# Mutating a nanobody against a Pseudomonas phage-related protein

The surface covered by this nanobody lay across helices and an adjoining strand of a phage-related protein from Pseudomonas, where hydrophobic side chains mingled with charged and polar ones.

Target sequence: MSHDENRKTRTRFIAKEIVFCPGAEKELKALPEAHQISFMHNLNLVANGMDPTLGIDHLESAGAGVIELKINGKPAFRCIYYNKLPGKVVVVHATPKTTNGSDPKILKLVKLRLKAYLSKP

Starting nanobody: ELQLVESGGGLVQAGGSLTVSCAASGFTSRLSVFGWSRQAPGKERELVAGILGDPITAYADTVKGRFTISRDNAKNTLYLQMNSLKPEDTAMYYCARSDSFSIRNLEKYDYWGQGTQVTVSG

Backbone model:
């Protein structure tokens, strides 16, 4: 870096890599194709530092940075990711959802997968 | 069943531009991941660019800003536009496909073409 770089420019963030907890990619691929496209599009927005266009929930009980992308309907669909790992957006779980409100089975799986994933950085 | 056929390679002067193409035959999907890798003599193969739909792309740092990957889903054809070419870009360029959404991981690309040679002189 030459010292012509004394000018201070806003560094554009390098896009994060979308990665998958074991099992999560298979789950995403099992969803209807339109929803795979929509979830991957939104994950790419997040990886580029942009807001998703889908509705979200913060899954606070699973930890800071755990976010649920939502597609409404009967059934509804969810894609859960973790965005606090440097350089990565970690897809943790993708699933149809038939329950209203919080789903203890989803939350338990997300906690388990994320704990396992983060223990191996 | 799946075949990947590259074309468009050739000799170009440093600073020049070239587009290479890859025709994919067999089953395709908007969710199929494609990429370009390259291998220079005596060097390991490296991923140059990958694409999953539009605009989900990734580039090696060595080509970022100079190379653009794109695809024509209707024709199942993948392109790599290469601008500001340097002698170090000289390599055999390979088209690849992956069944994984992990577009930055060379090890996830399981289907390969036979390559097209790009030679940058000067």
């Amino acid at each position: 870096m030459s010292h012509d770089e004394n000018r201070k420019t806003r560094t554009r963030f390098i896009a994060k890599e979308i990665v998958f907890c074991p099992g999560a990619e298979k789950e995403l691929k099992a969803l209807p194709e339109a929803h795979q496209i929509s979830f991957m599009h939104n994950l790419n927005l997040v990886a580029n530092g942009m807001d998703p266009t889908l509705g979200i929930d913060h899954l606070e009980s699973a930890g800071a940075g755990v976010i649920e992308l939502k597609i409404n309907g009967k059934p509804a669909f969810r894609c859960i990711y973790y965005n606090k790992l440097p350089g990565k957006v970690v897809v943790v779980h993708a699933t149809p959802k038939t329950t209203n409100g919080s789903d203890p089975k989803i939350l338990k799986l997300v906690k388990l997968r994320l704990k396992a994933y983060l223990s191996k950085p | 069943e799946l075949q990947l056929v590259e074309s468009g390679g050739g000799l170009v002067q440093a600073g020049g531009s070239l587009t290479v193409s890859c025709a994919a035959s067999g089953f395709t999907s908007r969710l199929s991941v494609f990429g370009w890798s390259r291998q220079a003599p005596g060097k390991e193969r490296e991923l140059v660019a990958g694409i999953l739909g539009d605009p989900i792309t990734a580039y090696a740092d060595t080509v970022k800003g100079r190379f653009t990957i794109s695809r024509d889903n209707a024709k199942n054809t993948l392109y790599l536009q290469m601008n500001s070419l340097k002698p170090e870009d000289t390599a055999m360029y390979y088209c690849a496909r992956s069944d994984s959404f992990s577009i930055r991981n060379l090890e996830k690309y399981d289907y390969w073409g036979q390559g097209t040679q790009v030679t940058v002189s000067g």

All structures and effects described here came from computation, and none was measured experimentally. Numbering runs sequentially along each chain, following no antibody scheme, and residues are the binder's unless assigned to the target.

At the start, all three binding loops, CDR1, CDR2 and CDR3, touched the target. Each variant was built from, and compared with, the best design so far, called the incumbent.

## His31 and Lys104

With histidine in place of Leu31 and lysine in place of Arg104, the nanobody was predicted to bind far more loosely. Leu31 in CDR1 had rested against target Glu33, Gln36 and Ile37, while Arg104 in CDR3 only grazed the target. The variant could not be placed reliably, but the more polar histidine may have suited target Ile37 poorly.

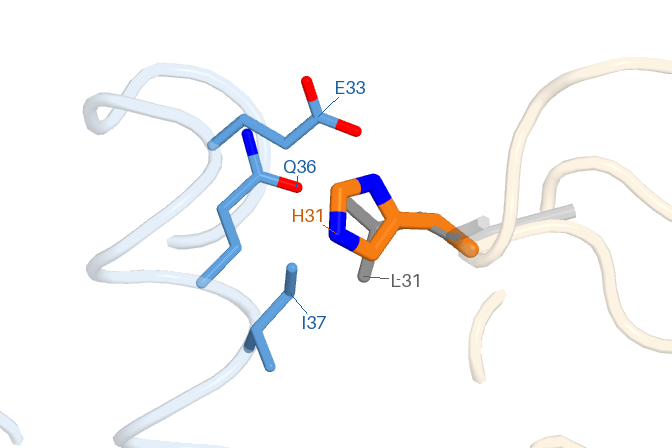
Histidine (orange) in place of Leu31 (gray), with target Glu33, Gln36 and Ile37 (blue). Throughout, dashed lines are the polar contacts of just the one model drawn; the description keeps to bonds found in a majority of the models.

## Thr56 and Val104

Set against the incumbent, the variant with threonine in place of Ile56 and valine in place of Arg104 was far inferior in computed binding. Ile56 in CDR2 had covered target Met40 and Asn44. Threonine offers less hydrocarbon to bury against methionine, a plausible cost, although no dependable complex emerged to confirm it.

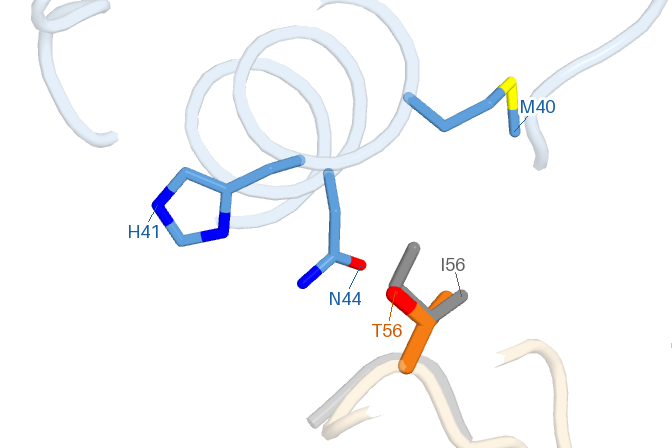
Threonine in place of Ile56, overlaid on the earlier pose, with target Met40, His41 and Asn44.

## Trp101 and Asn104

Once tryptophan stood in place of Phe101 and asparagine in place of Arg104, the modelled grip was much weaker. The ring of Phe101, in CDR3, had nestled among target Phe20, Leu28, Lys29 and Met40. Tryptophan may have been too bulky for this pocket, but the variant's position was uncertain.

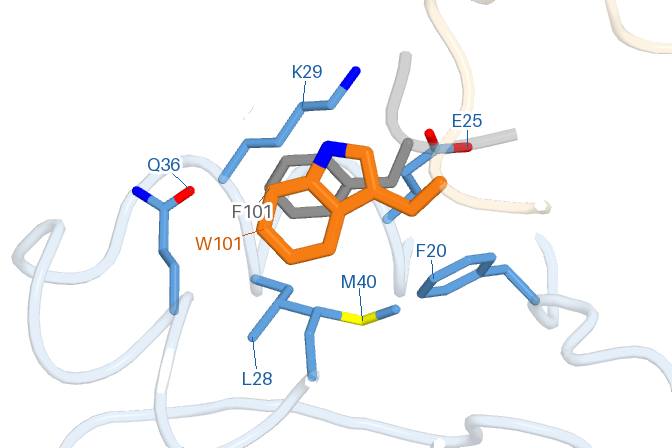
Tryptophan in place of Phe101, with target Phe20, Leu28, Lys29 and Met40.

## Val52 and Val56

Given valine in place of both Leu52 and Ile56, the nanobody was expected to be a looser partner. Both original CDR2 side chains had touched target Met40. Val52 made no lasting contact, and Val56 kept only target Asn44. Shortening the pair apparently uncovered the methionine, which new framework contacts with target Arg12 and Ile14 did not offset.

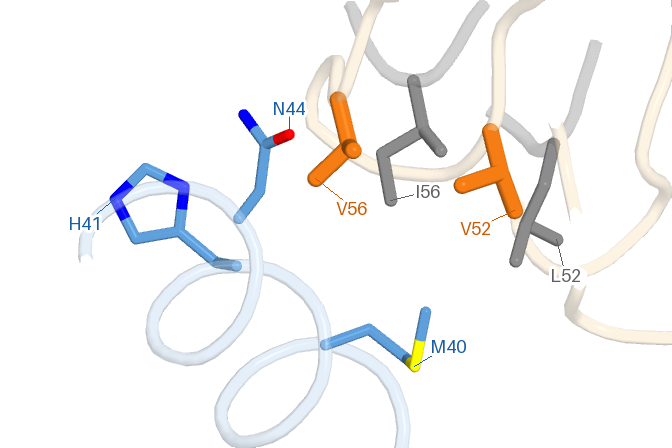
Valine in place of Leu52 and Ile56, with target Met40, His41 and Asn44.

## Val31 and Glu102

For valine in place of Leu31 and glutamate in place of Ser102, predicted binding rose sharply, and this variant became the incumbent. Val31 kept target Glu33 and Ile37, while target Gln36 passed to Phe101 as the binder shifted. In CDR3, Ser102 had only brushed the target, whereas Glu102 lay along target Val19 and Phe20 and hydrogen-bonded to the latter's backbone. Glutamate's longer reach may have helped, but neither mutation was tested alone.

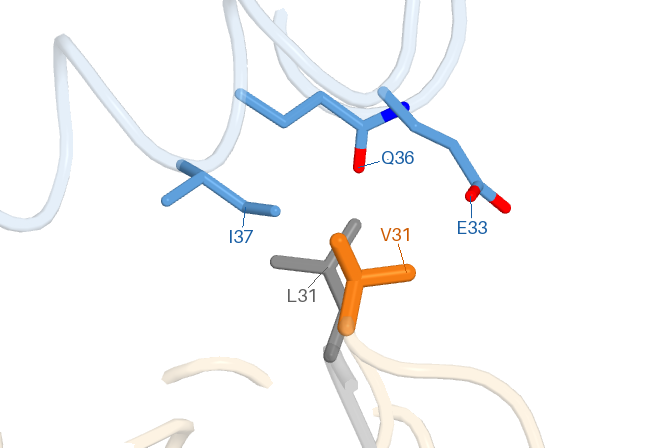
Valine in place of Leu31, with target Glu33, Gln36 and Ile37.

## Arg56 and Val102

As for arginine in place of Ile56 and valine in place of Glu102, the nanobody ended up binding far worse in the model, with no trustworthy placement. Arginine brought a charge where isoleucine had covered target Met40, and valine's side chain could not hydrogen-bond to the backbone of target Phe20. Either could have been costly.

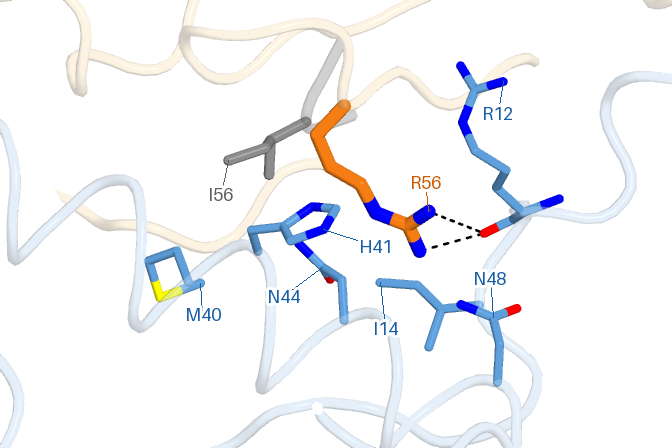
Arginine in place of Ile56, with target Met40, His41 and Asn44.

## His100 and Met101

With histidine in place of Ser100 and methionine in place of Phe101, the nanobody was predicted to bind much like the incumbent, which was retained. His100 preserved serine's hydrogen bond to target Glu25 and added packing there. Flexible, nonpolar Met101 kept all of phenylalanine's partners except target Gln36. The binder shifted and lost the strand contacts of Glu102, perhaps balanced by new ones with target Thr11, Phe13 and Glu33.

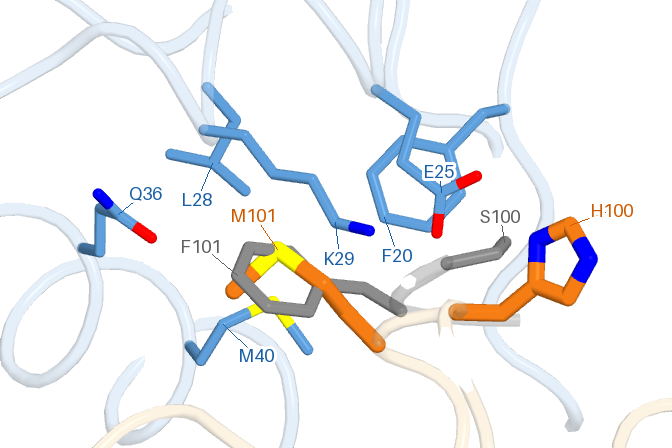
Histidine in place of Ser100 and methionine in place of Phe101, with target Phe20, Glu25 and Met40.

## Asn31 and Lys101

Compared with the incumbent, the variant with asparagine in place of Val31 and lysine in place of Phe101 had greatly inferior computed binding. No convincing complex was found. Burying a lysine charge among target Phe20, Leu28 and Met40 would probably be expensive, and asparagine offered target Ile37 a more polar neighbour than valine had.

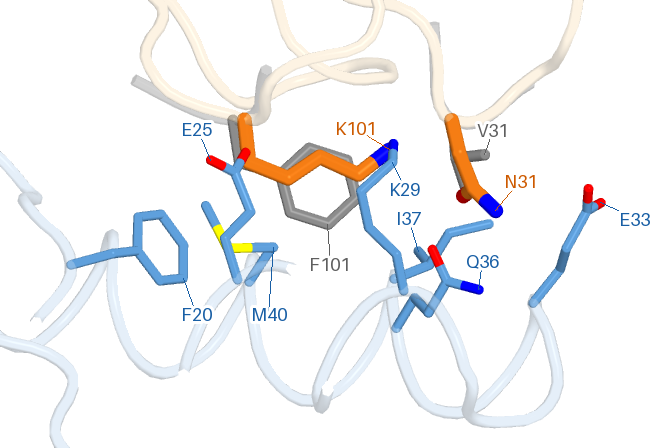
Asparagine in place of Val31 and lysine in place of Phe101, overlaid on the earlier pose, with target Phe20, Ile37 and Met40.

## Trp30 and Gln56

Once tryptophan was put in place of Arg30 and glutamine in place of Ile56, the predicted grip loosened greatly. Arg30 in CDR1 had leaned on target Ile37, which tryptophan hardly reached. Gln56 still met target Met40 and Asn44, though with a polar side chain. These modest contact changes did not fully explain so large a loss.

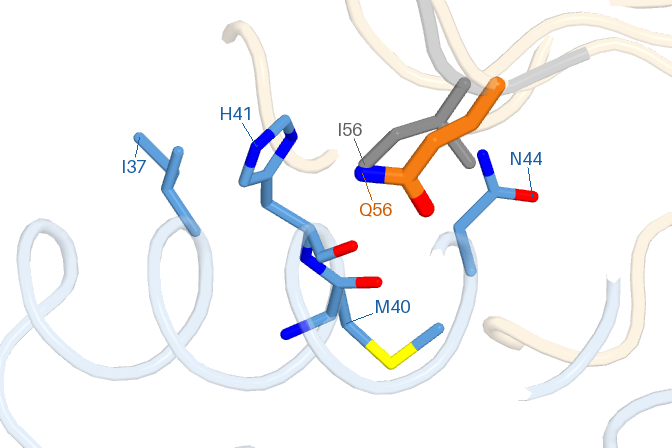
Glutamine in place of Ile56, with target Ile37, Met40 and Asn44.

## Ser30 and Thr104

Given serine in place of Arg30 and threonine in place of Arg104, the nanobody was expected to be a tighter partner, and it became the incumbent. Ser30 traded packing against target Ile37 for a hydrogen bond to target Glu33, and Leu52 picked up the isoleucine. Arg104 had by then been touching target Glu17 and hydrogen-bonding to the backbone of target Ala15 and Lys16; threonine merely skimmed the glutamate. The gains may have outweighed these losses, but each mutation's share was unknown.

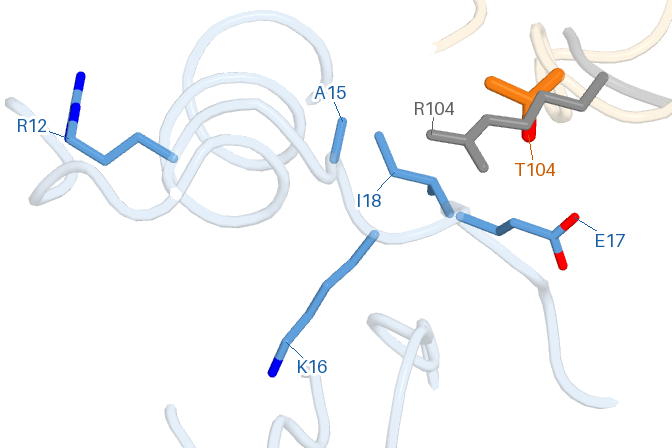
Threonine in place of Arg104, with target Ala15, Lys16 and Glu17.

## Leu103 and Val104

For leucine in place of Ile103 and valine in place of Thr104, modelled binding fell. Neither side chain at CDR3 position 103 engaged the target consistently. Val104 touched target Phe13 and Glu17, more than threonine had, and Ala60 also reached that phenylalanine. The contacts therefore did not explain the decline.

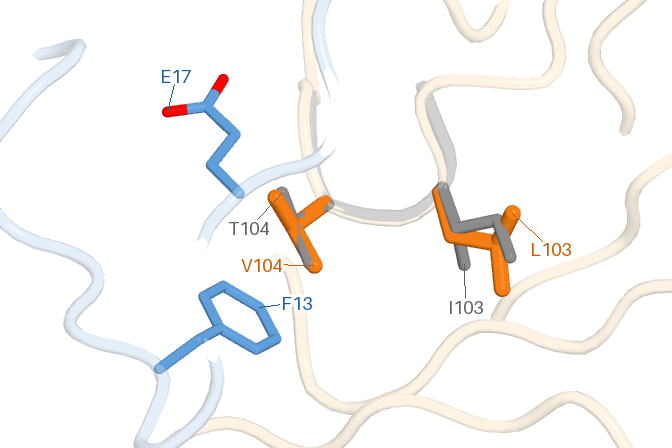
Leucine in place of Ile103 and valine in place of Thr104, with target Phe13 and Glu17 and the old binder overlaid on the new pose.

## Ile101 and Thr103

As for isoleucine in place of Phe101 and threonine in place of Ile103, predicted binding ended up far worse, and the binder's placement was unresolved. Isoleucine branches close to the backbone and may have failed to fill the pocket between target Phe20 and Met40. A polar residue at position 103 could also have disturbed the loop.

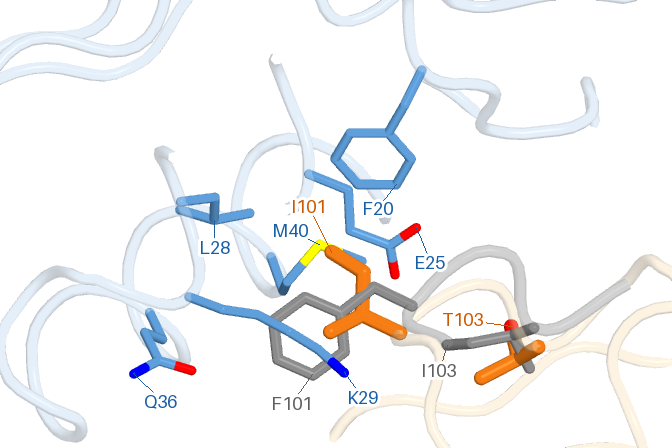
Isoleucine in place of Phe101 and threonine in place of Ile103, overlaid on the earlier pose, with target Phe20, Leu28 and Met40.

## Tyr101 and Leu102

With tyrosine in place of Phe101 and leucine in place of Glu102, the nanobody was computed to bind much more loosely. Tyrosine hydrogen-bonded to target Gln36 but lost target Phe20. Leu102 lay against target Ile18 and Phe20 without glutamate's bond to the backbone. Ser30 and Ser100 also lost their hydrogen bonds, suggesting that the disruption spread beyond the mutated positions.

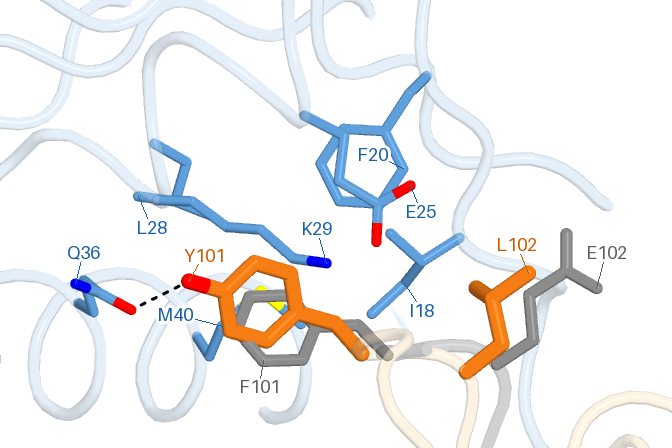
Tyrosine in place of Phe101 and leucine in place of Glu102, with target Ile18, Phe20 and Gln36 and the old binder overlaid on the new pose.

## His55 and His56

Set against the incumbent, the variant with histidine in place of both Pro55 and Ile56 was inferior in predicted binding. In CDR2, His55 touched target His41 as proline had. His56 gained a hydrogen bond to target Asn44 but gave up target Met40 and His41, while Leu52 lost target Ile37. The new bond seemed a poor exchange for that packing.

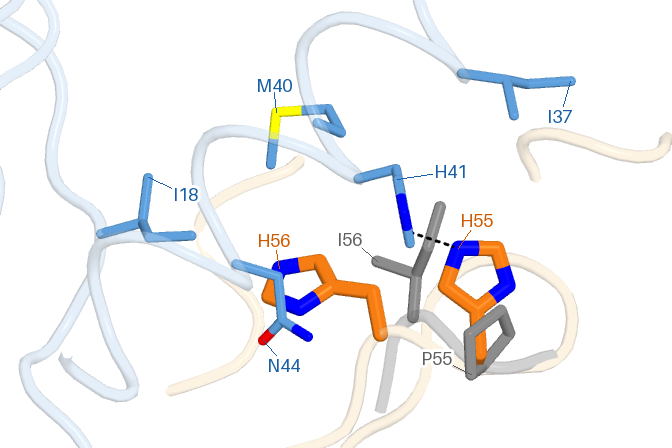
Histidine in place of Pro55 and Ile56, with target Met40, His41 and Asn44.

## Ile55 and Phe103

Once isoleucine stood in place of Pro55 and phenylalanine in place of Ile103, the modelled grip tightened, and both mutations were carried forward. Ile55 made less contact with target His41 than proline had, Phe103 only grazed target Ile18 and Asn44, and Leu52 lost target Ile37. These contacts did not account for the gain; an effect on loop shape was one possibility.

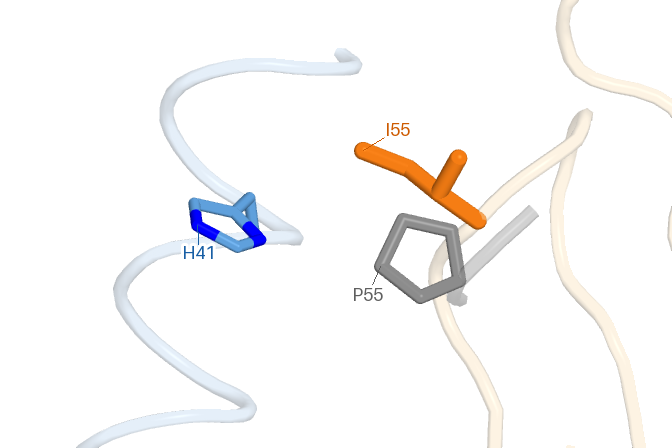
Isoleucine in place of Pro55, with target His41.

## Ser102 and Val104

Given serine in place of Glu102 and valine in place of Thr104, the nanobody was expected to be a far looser partner. Serine removed a negative charge near target Glu17 and Glu25, and hydrogen-bonded to target Glu17 and the backbone of target Ile18. Val104 kept threonine's contact with target Phe13 and, along with Asn105, reached target Glu17. Glutamate's hold on target Val19 and Phe20 may have been worth more, although valine could have shared the blame.

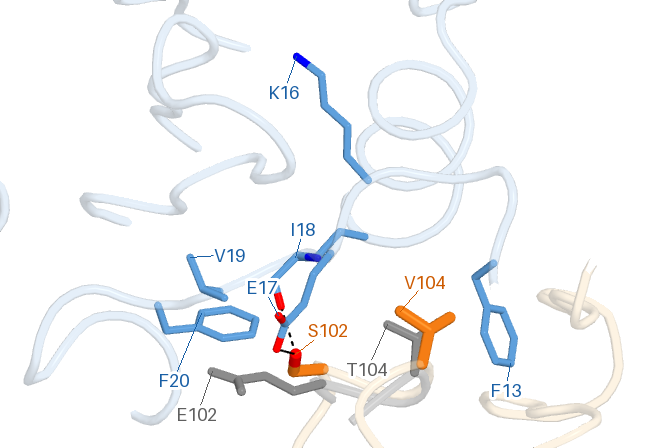
Serine in place of Glu102 and valine in place of Thr104, with target Phe13, Glu17, Val19 and Phe20.

## Met58 and Lys59

For methionine in place of Ala58 and lysine in place of Tyr59, computed binding dropped. In CDR2, Ala58 had sat against target Phe13, and Tyr59 had lightly touched target Phe13 and Ile14. Neither replacement held a contact, although Ile56 gained target Ile37. Alanine's small size may have allowed a closer approach.

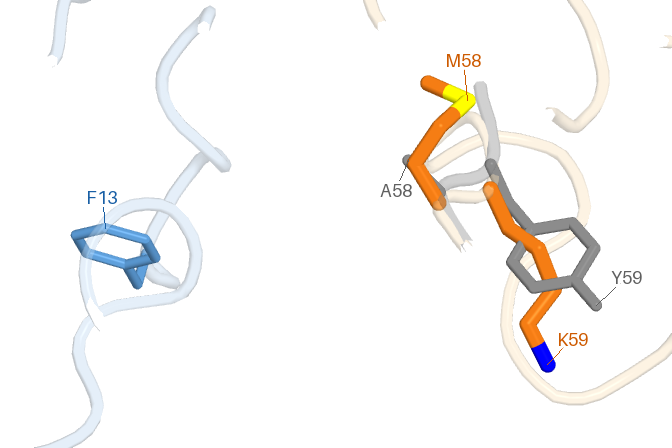
Methionine in place of Ala58 and lysine in place of Tyr59, with target Phe13.

## Ser30, Val31, Ile55, Glu102, Phe103 and Thr104 together

The best design overall carried these six mutations and was predicted to bind far better than the starting nanobody, with a confidently modelled interface.

Final nanobody: ELQLVESGGGLVQAGGSLTVSCAASGFTSSVSVFGWSRQAPGKERELVAGILGDIITAYADTVKGRFTISRDNAKNTLYLQMNSLKPEDTAMYYCARSDSFEFTNLEKYDYWGQGTQVTVSG

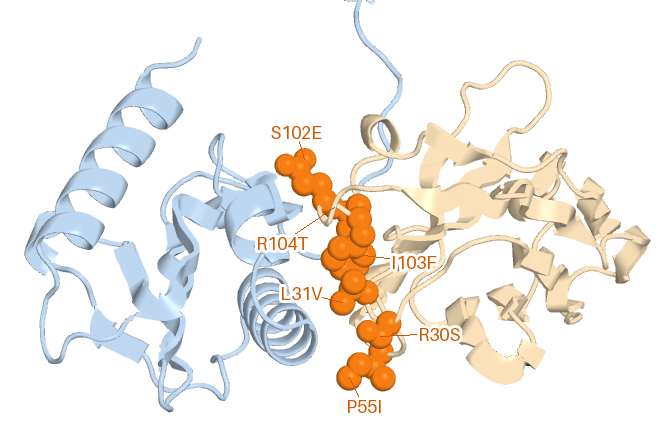
The final complex, with the target pale blue, the binder pale orange and side chains that differ from the start as orange spheres.

## What this target wanted from a binder

In CDR3, the predictions favored phenylalanine at position 101, in the pocket formed by target Phe20, Leu28, Lys29 and Met40. Methionine was tolerated alongside His100, whereas variants with tryptophan, tyrosine, isoleucine or lysine fared badly. The preferred neighbours were a hydrogen-bond donor at 100 for target Glu25, and glutamate at 102 reaching the backbone of target Phe20, despite nearby like charges.

Against the helical surface, the predictions favored Leu52 and Ile56 over target Met40, Val31 beside target Ile37, and Ser30 bonded to target Glu33. Around target Phe13, they favored small Ala58, with framework Asp61 forming a salt bridge to target Arg12. Ile55, Phe103 and Thr104 accompanied gains without a clear structural reason.

Because mutations always came in pairs, these preferences remained inferences. The choices most consistently disfavored in the predictions were shorter, polar or charged side chains at position 56, a charged or ill-fitting one at 101, and the replacement of glutamate at 102.